Q: The target is a MoaC domain-containing protein from Pseudomonadota: MSLTHFKNKNKDVEMVDISKKNKSSRIAEAESFIKISHDLYKILLEDEKLFNNLCHTAKIAGILAAKNTSSQIPLTHHVPLDHVTINFILKNKCYIYLKSSIKTKYATGLEIEALNCISTAAITIFDMLKSYKKEIIIENIKLIKKRGGKNNIG

The starting minibinder is: SFEEFEEAADEIFSDDKLTRVYDDDGDAEELVYQEADIDLDPVEYLQAMLRQAHREEEEERRRQ

The two are predicted to dock like this:
């Protein structure tokens, strides 16, 4: 087994050929946790407008990143995005939990798009909160669901 | 301006909803942002919490 996009153990680099593959309904989901201080958690918990604006900004950034994934991650295909959603939960006194979900009908899946979406959303939240000068850690960026392709996850 | 951004975002995401969750004492505990017509799957939510708790236990063991 070789690296994705490589023939013959890294000797040749090419896009995976999908020209003969049938389109199917596909979904991918990814998650991340942003660890924040308890002080920052309380600020966000008590100021719903602040948290809402944070989520809106991060969702826009994540959607744009998902749409631009083929421009950022070499050798991925351009996949149309039929639906993108991102959920956010301020939870467990020290986390912002993020989950992306992306759907298409196409010949290849959306796992890289879902990961890029959530990563960019998390970075956007980091950027917006850094002015509070409290420690912020982006943790556990993970693909949690992949359906409609050859090998399902979740 | 920021106010113009807020207004545009509110319109674009008008179907999104922010929900406050309270503990048994009536104190605010969590905020949830999601599309209004989609409930979080309770099993996936629990699994996410369990995965993070397991990771925290592993990190604590490595420190000890």
């Amino acid at each position: 087994m070789s690296l994705t996009h490589f023939k013959n153990k890294n000797k040749d680099v090419e896009m995976v050929d999908i020209s003969k593959k049938n389109k199917s309904s596909r979904i991918a989901e990814a998650e991340s946790f942003i660890k924040i201080s308890h002080d920052l958690y309380k600020i966000l918990l008590e100021d719903e407008k602040l948290f809402n604006n944070l989520c809106h900004t991060a969702k826009i950034a994540g959607i744009l990143a998902a749409k631009n994934t083929s421009s950022q991650i070499p050798l991925t295909h351009h996949v149309p995005l039929d639906h993108v959603t991102i959920n956010f939960i301020l939870k467990n006194k020290c986390y912002i939990y993020l989950k992306s979900s992306i759907k298409t009908k196409y010949a290849t899946g959306l796992e890289i798009e879902a990961l890029n979406c959530i990563s960019t959303a998390a970075i956007t939240i980091f950027d917006m909160l850094k002015s509070y000068k409290k420690e912020i850690i982006i943790e556990n960026i993970k693909l949690i669901k992949k359906r409609g392709g050859k090998n399902n996850i979740g | 301006s920021f106010e113009e951004f807020e207004e545009a975002a509110d319109e674009i995401f008008s179907d999104d909803k922010l929900t406050r969750v309270y503990d048994d004492d009536g104190d605010a505990e969590e905020l949830v942002y999601q599309e209004a017509d989609i409930d979080l799957d309770p099993v996936e939510y629990l699994q996410a919490m369990l995965r993070q708790a397991h990771r925290e236990e592993e990190e604590e063991r490595r420190r000890q």

Where do they meet?

A: Binder strand 2 pairs with the target strand carrying F88 and L90, while binder helix 1 lies against target H56, K59 and I60. All structures and effects on binding here are computed, not measured. Mutations are in the binder, and each variant is compared with the parent, the best design so far.

Q: What does M49W/Q52L do? In helix 2, M49 grazes target K91, and Q52 rests against target F33 and Y95.

A: It is predicted to destabilize the complex. No reliable binding mode emerges, leaving the cause unclear.

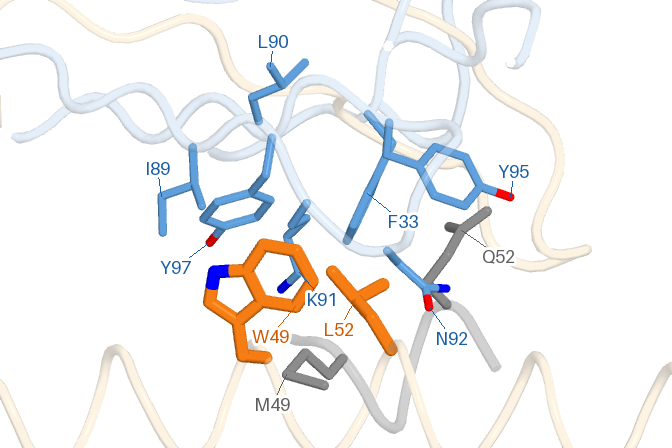
M49W/Q52L overlaid on the parent's pose near target F33, K91 and Y95, with old side chains gray, new ones orange and target residues blue. Dashes in these pictures mark polar contacts in a single prediction; the text goes by what most predictions agree on, which may be fewer bonds.

Q: And F13G/Q34M? F13, in helix 1, covers target H56, K59 and I60; Q34, in strand 2, brushes target N87.

A: Computed binding holds about level. Glycine keeps little contact, but M34 settles against N87 and the binder shifts, bringing its A8 onto target L64, which may compensate.

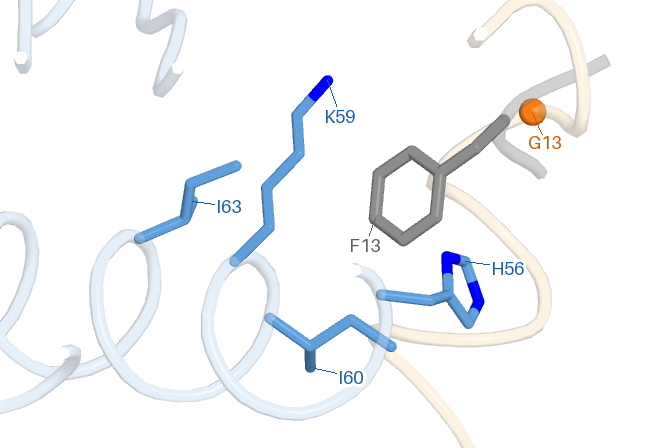
F13G beside target H56, K59 and I60.

Q: E30W/Y33M changes strand 2. E30 touches target L90 and K91. Y33 contacts target C55, H56 and F88, hydrogen-bonding to H56 and, backbone to backbone, to F88.

A: The calculation disfavors it and finds no dependable pose. Methionine may fill the ring's space poorly, though W30 could also be responsible.

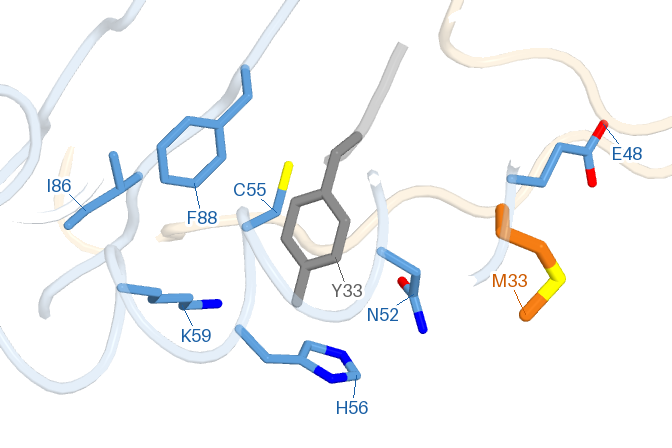
Y33M overlaid on the parent's pose, near target C55, H56 and F88.

Q: What about E29D/Y33W? It replaces the same tyrosine, plus E29, whose backbone hydrogen-bonds to target Y41.

A: Computed binding goes down, and the placement is uncertain. Tryptophan may be too bulky here.

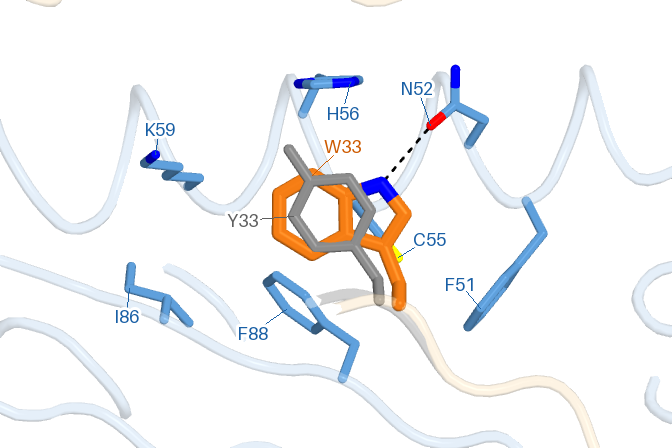
Y33W among target C55, H56 and F88.

Q: In L31V/L40Y, strand residue L31 starts against target L45, E48, F51 and L90, and L40, in helix 2, against target I89.

A: This is expected to enhance affinity and becomes the parent. V31 loses E48 but keeps the hydrophobic contacts and backbone pairing with L90. Y40 has no consistent partner. Binder D10 gains hydrogen bonds to target N53 and H56, so the benefit may be indirect.

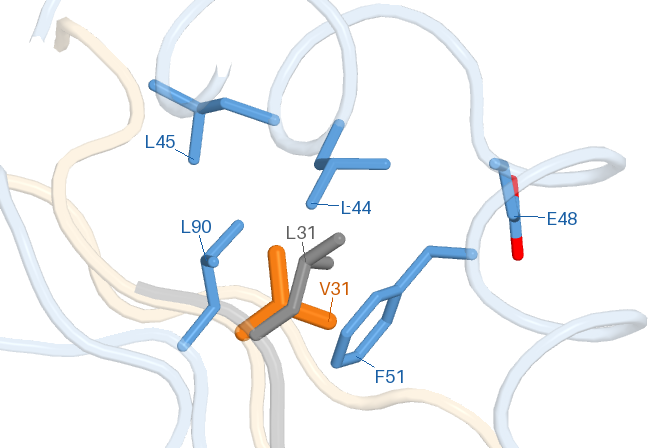
L31V facing target L45, F51 and L90.

Q: How does E6Y/E35S fare? In this parent, helix 1's E6 touches target M128. Loop residue E35 forms a salt bridge with target K59, touches T85 and bonds through its backbone to N87.

A: The calculation favors it, and both mutations carry forward. Y6 lies against target N53. S35 hydrogen-bonds to K59 and the backbone of target I86, suggesting that a short polar side chain suits the strand's edge.

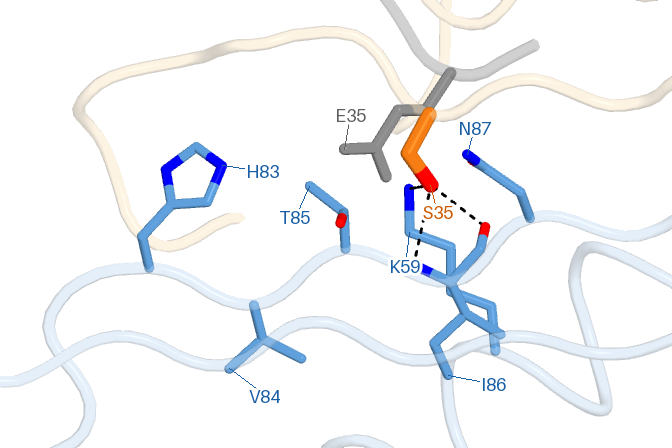
E35S near target K59, T85, I86 and N87.

Q: And F13R/A28V? F13 covers target H56, K59 and I60, while loop residue A28 meets target L45.

A: Computed binding goes down sharply. V28 still meets L45, but R13 finds no lasting contact, and binder A9 and D10 lose contacts too. A positive charge near K59 plausibly unsettles helix 1.

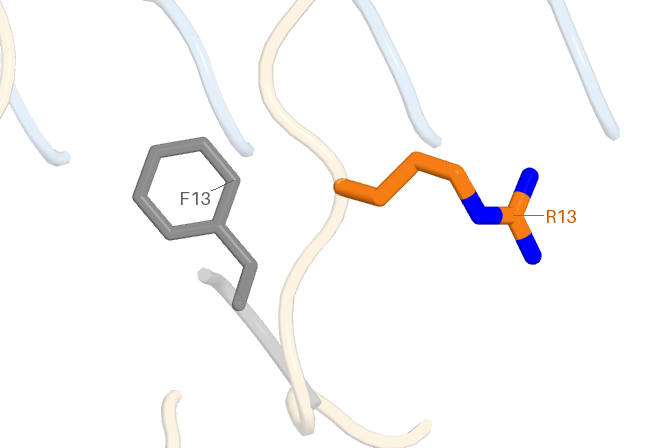
F13R, with the parent overlaid on the new pose and no target residue close enough to draw.

Q: V31L/D41E restores the leucine facing target L45, F51 and L90, and lengthens D41, helix 2's salt bridge partner for target K67.

A: It is predicted to stabilize the complex and becomes the parent. L31 regains target E48; E41 loses the bridge, while binder Y40 moves against K67. Since both directions at position 31 accompany predicted gains, neither residue is clearly superior.

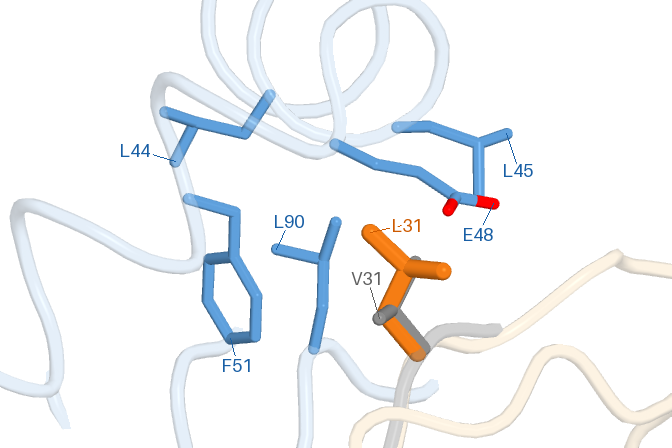
V31L against target L45, E48, F51 and L90.

Q: What of I38A/L46R? Loop residue I38 skims target K59, I63 and V84; L46, in helix 2, leans on target I60.

A: Reduced affinity is expected. The pose shifts, A38 meets target T85, and R46 has no stable contact. Charge probably suits the hydrophobic I60 surface poorly.

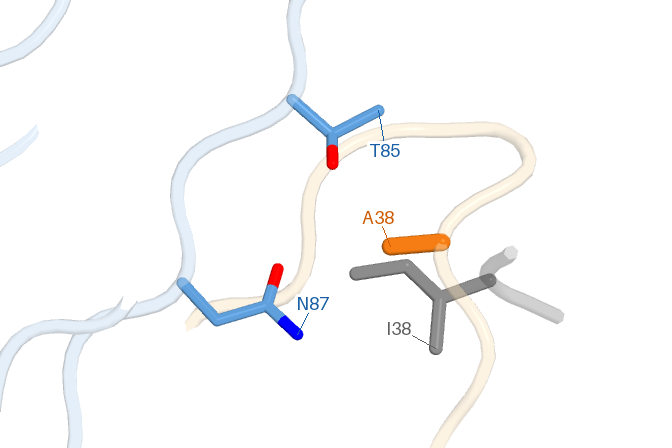
I38A near target T85 and N87, with the parent overlaid on the new pose.

Q: R20S/Y33F removes Y33's hydroxyl near target H56. R20, in strand 1, forms a salt bridge with target E48 and a hydrogen bond to target L45's backbone.

A: Predicted affinity hardly moves, so the parent stays. S20 hydrogen-bonds to E48. F33 loses the H56 bond but keeps the packing, suggesting that the ring matters more than the hydroxyl.

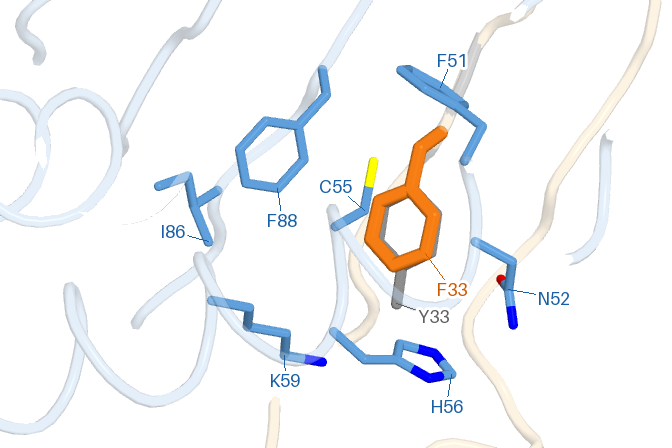
Y33F among target C55, H56 and F88.

Q: A28P/D37N alters loop residues. A28 now touches target K93, and D37 contacts and hydrogen-bonds to target H83.

A: Computed binding goes up, and both are kept. P28 sits against target L45 and may stiffen its loop. N37 stays beside H83 and bonds to target V84's backbone, perhaps because its amide can donate hydrogen bonds.

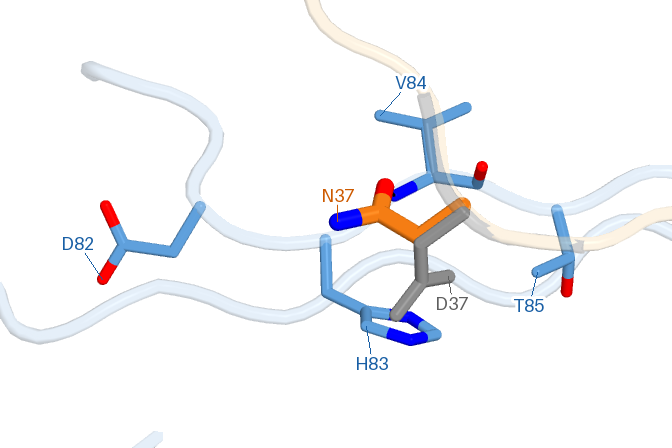
D37N beside target H83 and V84.

Q: And E29D/A36V? E29 and loop residue A36 use their backbones to hydrogen-bond to target Y41 and K59, respectively.

A: The pair is favored by the calculation and joins the parent. Both bonds persist, and D29 adds a salt bridge to target K93, a plausible contributor. That points to Y33W as the likelier problem in E29D/Y33W, although the parent differed.

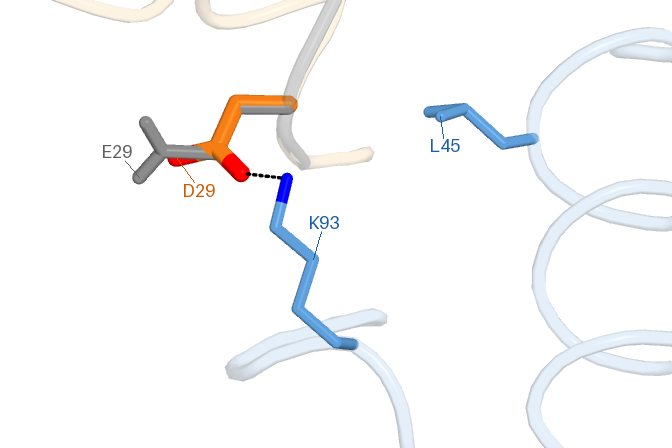
E29D near target L45 and K93.

Q: What does Q34E/M49R do? Q34 only grazes target N87, and M49 now has no regular partner.

A: Computed binding is essentially unchanged. E34 also grazes N87 and R49 makes no steady contact, consistent with peripheral positions.

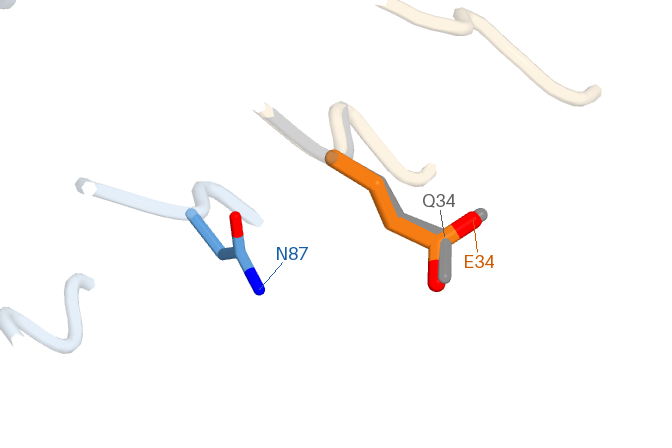
Q34E beside target N87.

Q: Y6F/R20V replaces the tyrosine against target N53 and the arginine holding target E48 and L45.

A: The prediction is about even. F6 keeps the N53 contact, while V20 scarcely reaches E48. Again, the salt bridge appears dispensable.

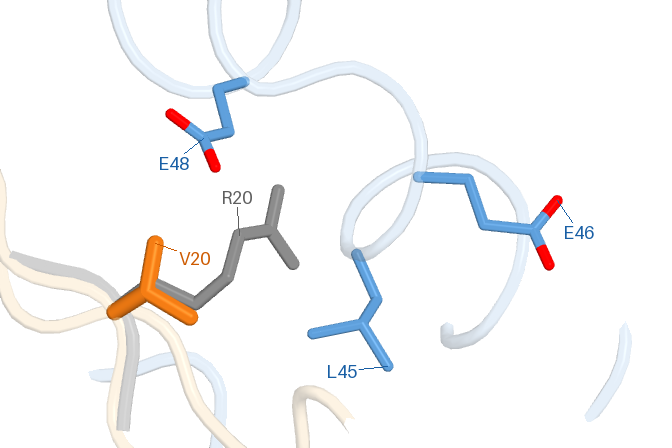
R20V near target L45 and E48.

Q: How about F13S/E30M, changing the ring over target H56, K59 and I60 and the glutamate against target L90 and K91?

A: It is predicted to destabilize the complex greatly. M30 retains only K91, S13 just brushes H56, and binder F5, Y6 and A9 lose contacts. Helix 1 seems to loosen, though the earlier glycine variant, which shifted pose, tolerated losing the ring.

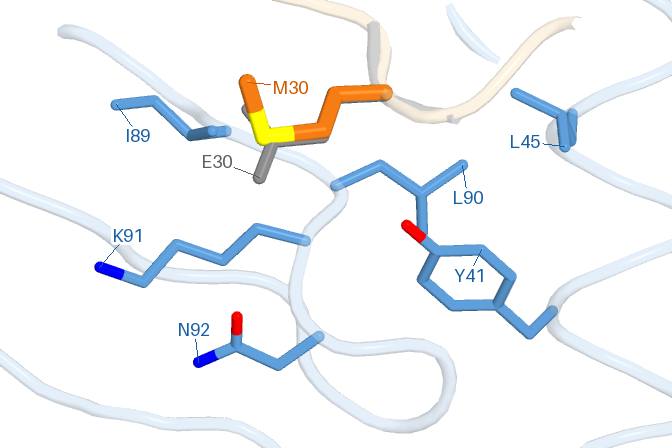
E30M near target L90 and K91.

Q: E30M/L46M pairs that same change at E30 with replacing the leucine against target I60.

A: Expected affinity falls steeply. M46 still touches I60, and M30 again loses target L90. Such modest contact changes don't explain the drop, but E30M recurs, so F13S cannot be assigned the previous loss alone.

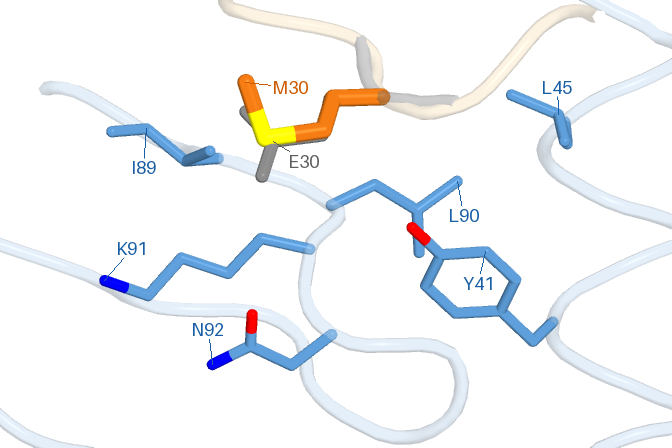
E30M beside target I89, L90 and K91.

Q: And E30I/E44L? E30 lies against target L90 and K91; E44, in helix 2, skims target L64.

A: The calculation shows no clear preference. Binder L44 still skims L64. I30 loses L90 just as methionine did, so that loss alone is unlikely to explain those drops. Branched isoleucine may suit a strand better.

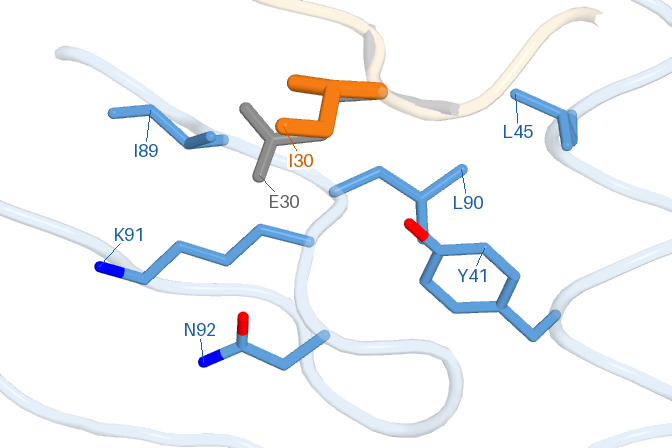
E30I near target L90 and K91.

Q: Which design is best overall?

A: The parent carrying E6Y/A28P/E29D/E35S/A36V/D37N/L40Y/D41E, with a confidently modelled interface and far better predicted binding than the start: SFEEFYEAADEIFSDDKLTRVYDDDGDPDELVYQSVNIDYEPVEYLQAMLRQAHREEEEERRRQ

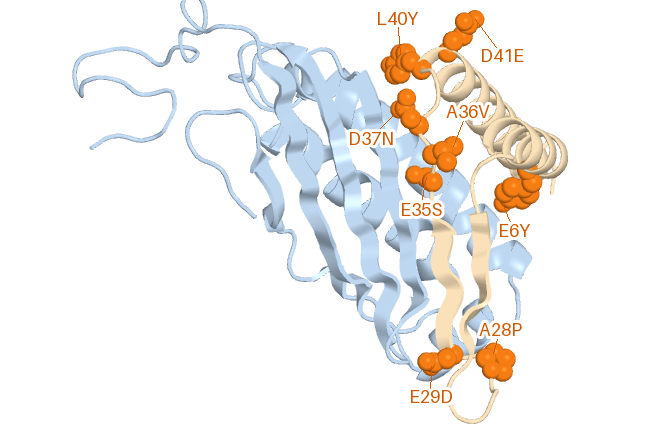
The final complex, with the target pale blue, the binder pale orange and side chains that differ from the start as orange spheres.

Q: What does this target want from a binder?

A: The predictions favor a strand paired with target F88 and L90, carrying leucine or valine at binder position 31 and tyrosine or phenylalanine at 33. Alongside it, binder F5, F13, V43 and L46 cover the hydrophobic surface around target I60, and Y40 meets target L64 and K67. At the strand's ends, favored variants place binder P28 against target L45, D29 near target K93, and small polar S35 and N37 against the target backbone. Binder positions 20 and 34 appear tolerant.

The predictions argue against methionine or tryptophan at binder positions 30 and 33, arginine or serine at 13, and arginine or methionine at 46. Every variant carries paired mutations, so these individual preferences remain inferences.